Fitting a minibinder to a helical repeat protein

A helical surface that mixes small alanines with polar and charged side chains poses an awkward chemical problem: a binder must fit closely enough to displace water, yet compensate the polar groups it buries. The target here, a tetratricopeptide repeat-containing protein from Actinomycetes, presented such a surface. Every structure and binding effect described below was predicted by computation, and none was measured.

Target sequence: MGRVEEAINAHTRARDLHQQVGGAHGEATAWNNLGTALEQVRRFGEAIDAFARSMELFRAVGDNDWAAIAQQNIAEIQQGPGAHDET

Starting binder sequence: SRERAKERREEMVREFKENLKKELPSIGLSEDLKEVIRVSLDSLEGGTLREQYNYLRSIRSYLSRAAEEGGVEIPEKIKQQLDEVLDFIEANR

This is the structural model for those sequences.
């Protein structure tokens, strides 16, 4: 099933549309979603890049809570894929 | 237990997904944003805790901005369910 690939395409399109209209917060959100989808298909380098772009944009618009989440997503990937079950 | 918490989380996620998918056509969002939300909802079931958290927060962000900046009315039950599932995830991670 191509569900995650469909998600990658949708979030990429959302990123581009927000860029076109200058919606920096929406663009940052799309970058974070794209990173999440890329991580799901184990494209970790690309996922880190997407989360980094998300983090930079969230900081630029003053959303430090979201920026911290993007930073945490990067750290989780760098810590290693296949993290243990968490509760 | 961790297994019971996961089962509860998946139930809450499924219920939220079903309710938002039902309401989404009538919410005054752009078709592009509705598509993004729909694919995010479809990615929730079976996802990891972090994947669900990321997508759910992004949905809340899109809906909150639509309401605050675009004057879009979001059904109260949708806002309540979203906050409840995110609160559960944060409390039980």
């Amino acid at each position: 099933m191509g569900r995650v690939e469909e998600a990658i395409n949708a979030h990429t399109r959302a990123r581009d549309l927000h860029q076109q209209v200058g919606g920096a917060h929406g663009e940052a959100t799309a970058w974070n979603n794209l990173g999440t989808a890329l991580e799901q298909v184990r494209r970790f380098g690309e996922a880190i890049d997407a989360f980094a772009r998300s983090m930079e944009l969230f900081r630029a618009v003053g959303d430090n809570d979201w920026a911290a989440i993007a930073q945490q997503n990067i750290a989780e990937i760098q810590q290693g894929p296949g993290a243990h079950d968490e509760t | 237990s961790r297994e019971r918490a996961k089962e509860r989380r998946e139930e809450m996620v499924r219920e939220f997904k079903e309710n938002l998918k039902k309401e989404l056509p009538s919410i005054g969002l752009s078709e592009d944003l509705k598509e993004v939300i729909r694919v995010s909802l479809d990615s929730l079931e079976g996802g990891t805790l972090r994947e669900q958290y990321n997508y759910l927060r992004s949905i809340r962000s899109y809906l909150s901005r639509a309401a605050e900046e675009g004057g879009v009315e979001i059904p109260e039950k949708i806002k309540q369910q979203l906050d409840e599932v995110l609160d559960f995830i944060e409390a039980n991670r």

The 93-residue minibinder met the target with its second and third helices. Each candidate carried one substitution in the incumbent, the best design up to that point.

1. The first candidate was R57→G, in the binder's third helix, where the arginine had rested against target W66 and I69. Benchmarked against the starting design, it ranked higher for predicted binding and became the incumbent. The glycine only grazed W66. Since contact was lost, the benefit may have come from no longer confining a long, charged side chain beside a hydrophobic patch.

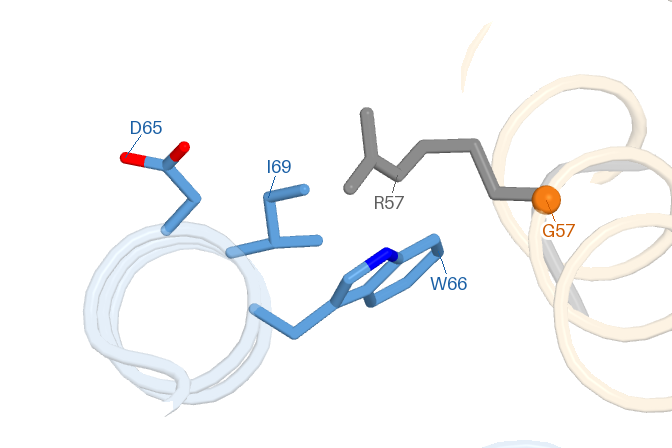
R57→G near target D65, W66 and I69, with the old side chain in gray, the new residue in orange and target residues in blue. In every panel, a dashed line is a polar contact in that particular model; the text follows the consensus of the predictions, so the two can differ.

2. R65→E reversed a charge farther along that helix, where the arginine had leaned on target H25. Against the incumbent, predicted binding was about equivalent, and R65 stayed. The glutamate just brushed target H25 and G26, while binder Y62 gained a hydrogen bond to the backbone of target A30. Charge seemed to matter little here.

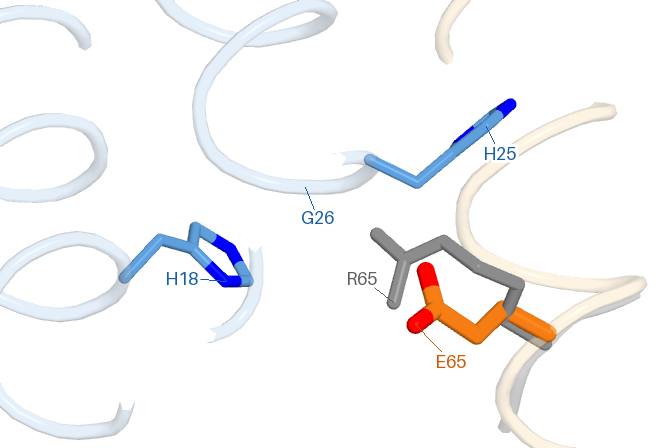
R65→E near target H18, H25 and G26.

3. V39→I added a methylene to a second-helix valine that had nestled against target A7 and A10. In this variant, the modelled bond with the target was far weaker, and the valine was kept. The isoleucine lay against target E6 and A7 instead; binder D32 lost target L17, and binder Y62 reached target H18. The extra bulk probably nudged the helix out of place.

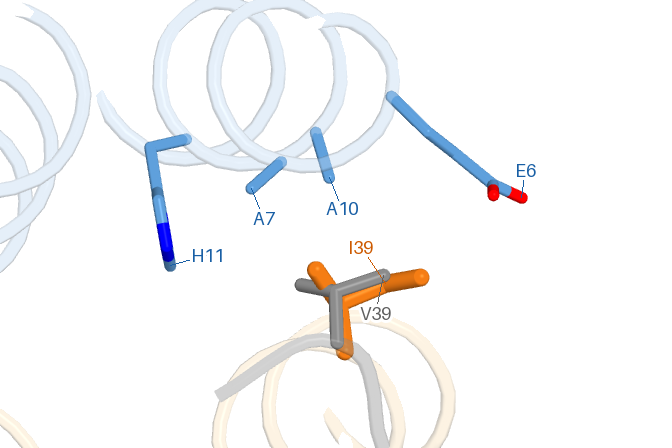
V39→I near target E6, A7, A10 and H11.

4. V39→K put a flexible, charged side chain where the same valine had met target A7 and A10. Here the substitution lowered predicted binding and was dropped. The lysine touched both alanines and formed a salt bridge with target E6, as binder D42 did with target R3. Those pairings may have only partly repaid the cost of fitting a longer residue into a tight space.

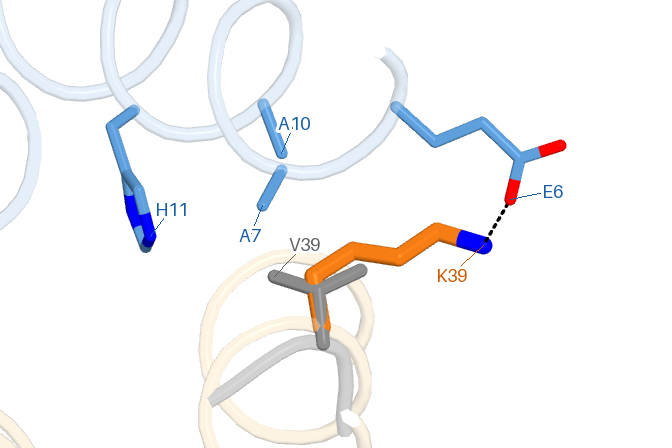
V39→K near target E6, A7, A10 and H11.

5. R50→V replaced a third-helix arginine that had formed a salt bridge with target E39, hydrogen-bonded to target N73 and lain along target E76. Compared with the incumbent, it ranked far lower for predicted binding and was discarded. No reliable bound arrangement emerged, so new contacts could not be assigned. Valine presumably lacked the reach and charge to engage this acidic patch.

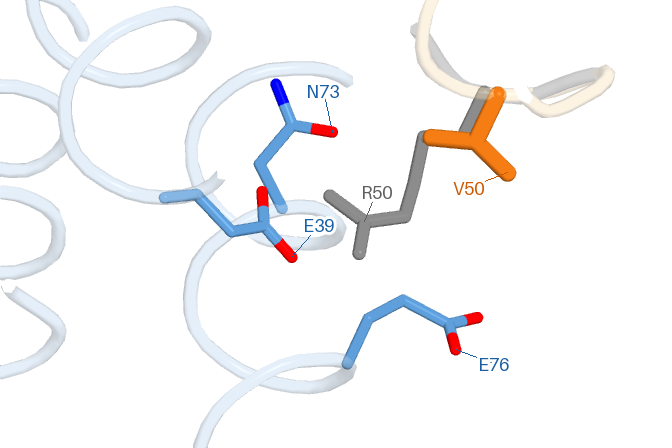
R50→V, laid onto the earlier design's pose, near target E39, N73 and E76.

6. E51→F changed the neighboring binder glutamate, which had touched target T36 and hydrogen-bonded to target Q40. Against the incumbent, computed binding was stronger, and this candidate took over. The ring lay across target T36, E39 and Q40. It likely covered their nonpolar portions while removing a negative charge near E39, together outweighing the lost hydrogen bond.

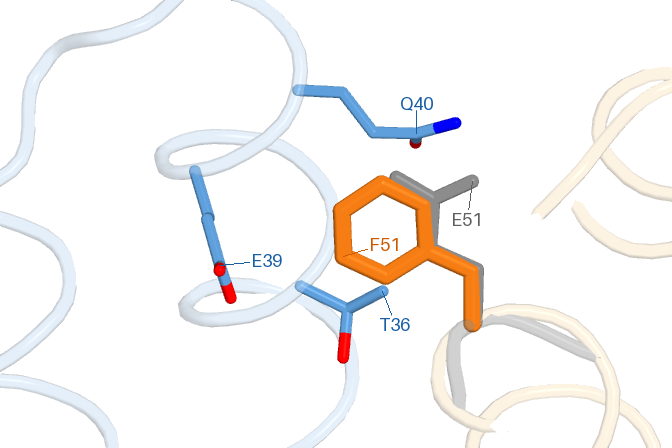
E51→F near target T36, E39 and Q40.

7. Y55→G removed a third-helix ring that had sat on target N33 and T36, with hydrogen bonds to target Q40 and the backbone of target A37. In this variant, the predicted association was far weaker, so the tyrosine remained. Glycine scarcely reached N33. Although binder V36 gained target A14, binder F51 lost target E39, binder Y53 lost target I69, and binder N54 lost its hydrogen bond to target T36. The tyrosine apparently braced its neighbors too.

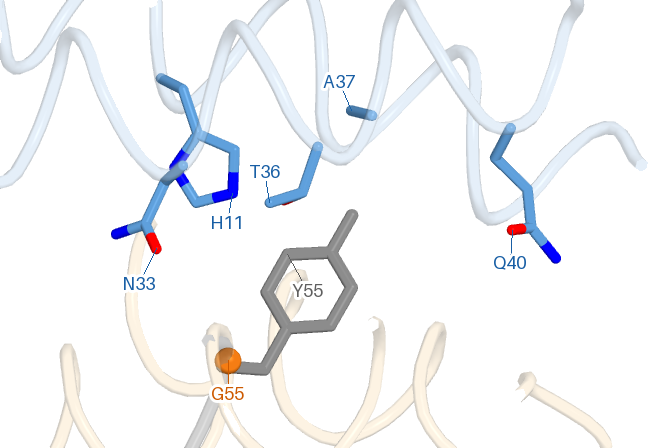
Y55→G near target H11, N33, T36, A37 and Q40.

8. V36→T introduced a hydroxyl in the binder's second helix, where valine had only skimmed target A10, H11, A14 and N33. Here the substitution kept predicted binding roughly steady and was not adopted. Threonine skimmed the same residues, and binder Y62 picked up target H18. Such a lightly engaged position probably could not distinguish two similar shapes.

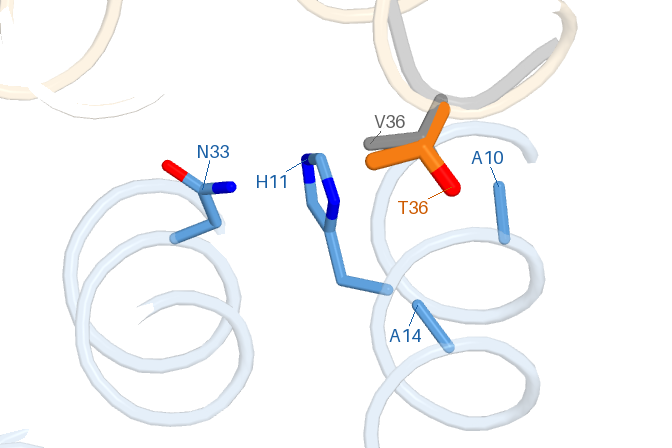
V36→T near target A10, H11, A14 and N33.

9. E35→L replaced the adjacent binder glutamate, which had made marginal contact with target A10 and R13. Benchmarked against the incumbent, it ranked about equally for predicted binding, and E35 stayed. Leucine settled onto A10, but that small hydrophobic contact seemingly offered no net advantage.

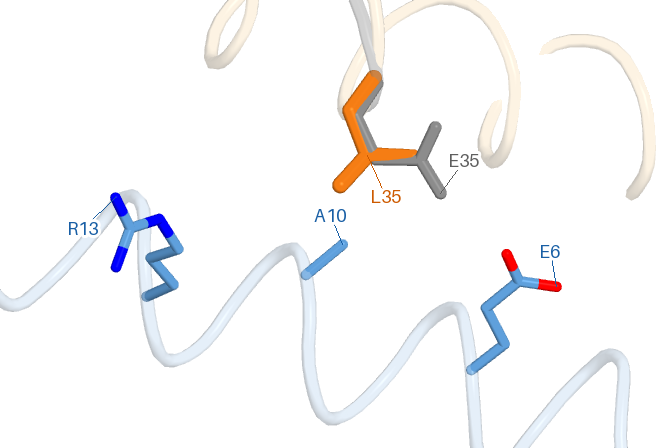
E35→L near target E6, A10 and R13.

10. Y62→H altered a third-helix tyrosine that had rested on target T29. Against the incumbent, modelled binding was far weaker, and the candidate was set aside. Histidine still rested on T29, so the contacts did not explain the loss. Its smaller, more polar ring may have covered the surface less well.

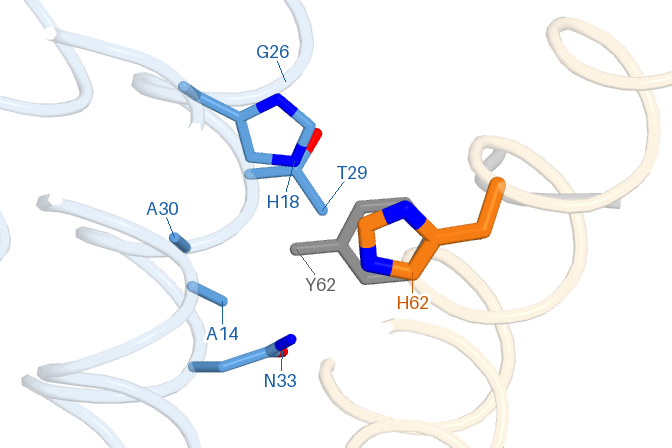
Y62→H near target A14, H18, G26, T29, A30 and N33.

11. Y62→F removed only the hydroxyl from that ring beside target T29. In this variant, the bond with the target was predicted to be weaker, so Y62 was retained. Phenylalanine also met T29, again leaving the cause unclear. The smaller penalty suggested that it was a closer stand-in for tyrosine than histidine was.

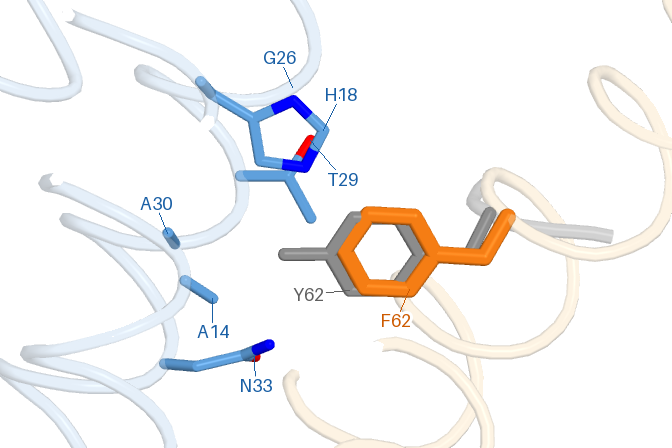
Y62→F near target A14, H18, G26, T29, A30 and N33.

12. Y55→W enlarged the binder ring that had lain on target N33 and T36 and hydrogen-bonded to target Q40 and the A37 backbone. Here the substitution sharply lowered predicted binding and was rejected. Tryptophan pressed against target H11, N33, T36 and A37, and binder Y62 gained target H18, but the hydrogen bonds vanished. Taken with the glycine result, this suggested a need for tyrosine's particular shape and hydroxyl.

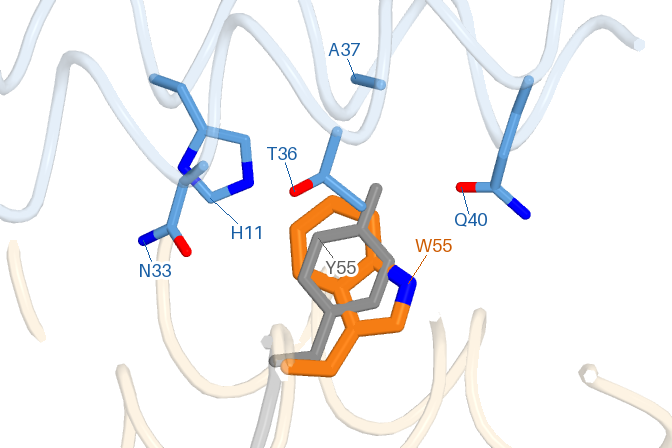
Y55→W near target H11, N33, T36, A37 and Q40.

13. S58→G removed a third-helix serine that had hydrogen-bonded to target N33. Measured against the incumbent in the computation, it ranked higher for binding and replaced it. Glycine only lightly touched target T29 and N33, but binder Y62 now met target H18 and hydrogen-bonded to the backbone of target A30. Losing the side chain may have let the helix settle closer, though each Y62 contact had also appeared in candidates that brought no gain.

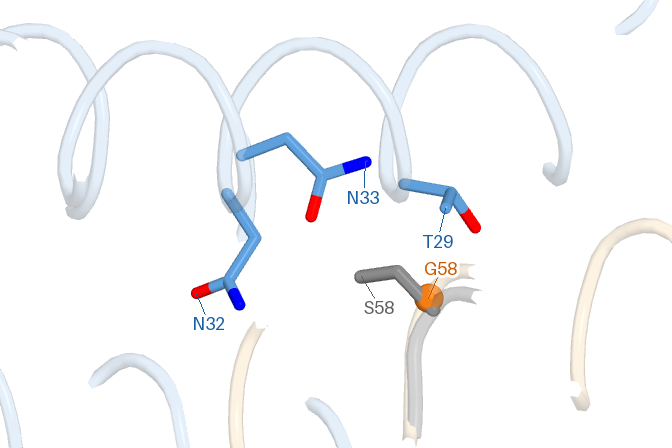
S58→G near target T29, N32 and N33.

14. V36→T was tried on the new incumbent, whose valine had been just within reach of target A10, H11 and A14. Predicted binding was again about equivalent, and V36 stayed. Threonine sat more firmly against A14, but the position still appeared indifferent to the added polarity.

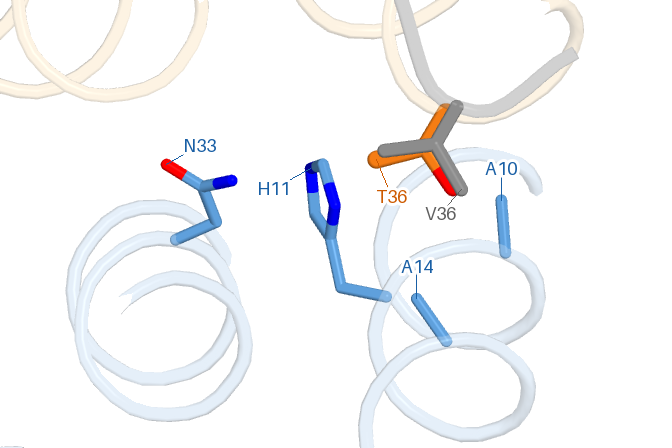
V36→T near target A10, H11, A14 and N33.

15. Y53→F took the hydroxyl from a third-helix ring that had lain against target W66 and I69. In this variant, the computed association was about as strong as in the incumbent, which stood. Phenylalanine kept both contacts, suggesting that the ring was what suited this hydrophobic patch.

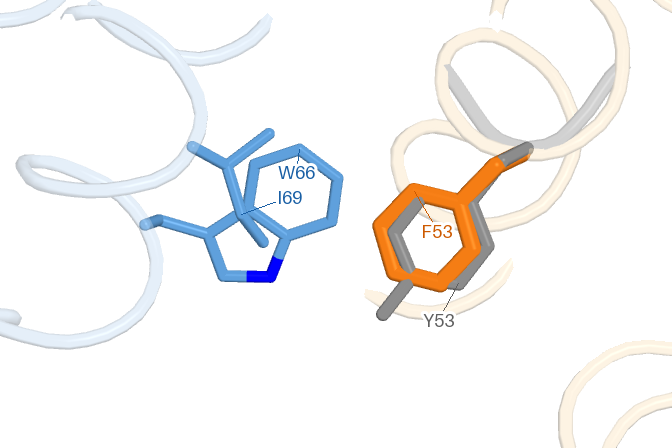
Y53→F near target W66 and I69.

16. Y62→F was revisited, with the binder tyrosine now touching target H18 and T29 and hydrogen-bonding to the backbone of target A30. Here the substitution kept predicted binding about steady and was not carried forward. Phenylalanine held H18 and T29 without the hydrogen bond. With G58 present, ring packing may have been sufficient, a reminder that a substitution's effect can depend on its surroundings.

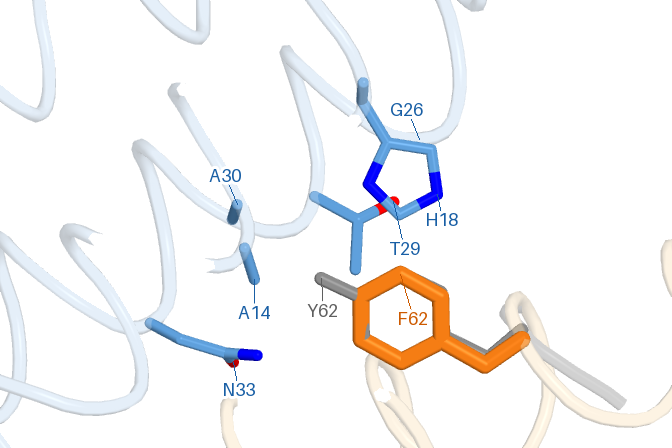
Y62→F near target A14, H18, G26, T29, A30 and N33.

The best design was candidate 13, which combined R57→G, E51→F and S58→G. It ranked far above the start for predicted binding, and its interface was modelled with confidence.

Final binder sequence: SRERAKERREEMVREFKENLKKELPSIGLSEDLKEVIRVSLDSLEGGTLRFQYNYLGGIRSYLSRAAEEGGVEIPEKIKQQLDEVLDFIEANR

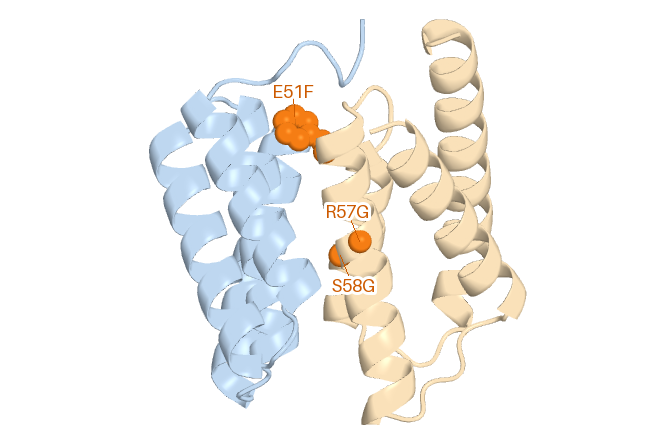
The whole final complex, with the target in pale blue, the binder in pale orange and the residues that differ from the start as orange spheres.

The predictions favored an interface carried mainly by the binder's third helix. They called for arginine at binder position 50, facing target E39, N73 and E76; phenylalanine at 51, over target T36, E39 and Q40; and tyrosine at 55, hydrogen-bonding to target Q40 and the A37 backbone. At binder position 62, beside target H18 and T29, tyrosine was the safer ring, with phenylalanine matching it only once G58 was present. Glycine was preferred at binder positions 57 and 58, and a compact valine at 39, against target A7 and A10.

Binder positions 35, 36, 53 and 65 tolerated the substitutions tried. Binder D32, D42, N54 and R93 also made polar contacts in the final model, but were never varied. The changes to avoid, by these predictions, were lengthening binder V39, trading R50 for a short nonpolar residue, stripping or enlarging Y55, and placing histidine at 62.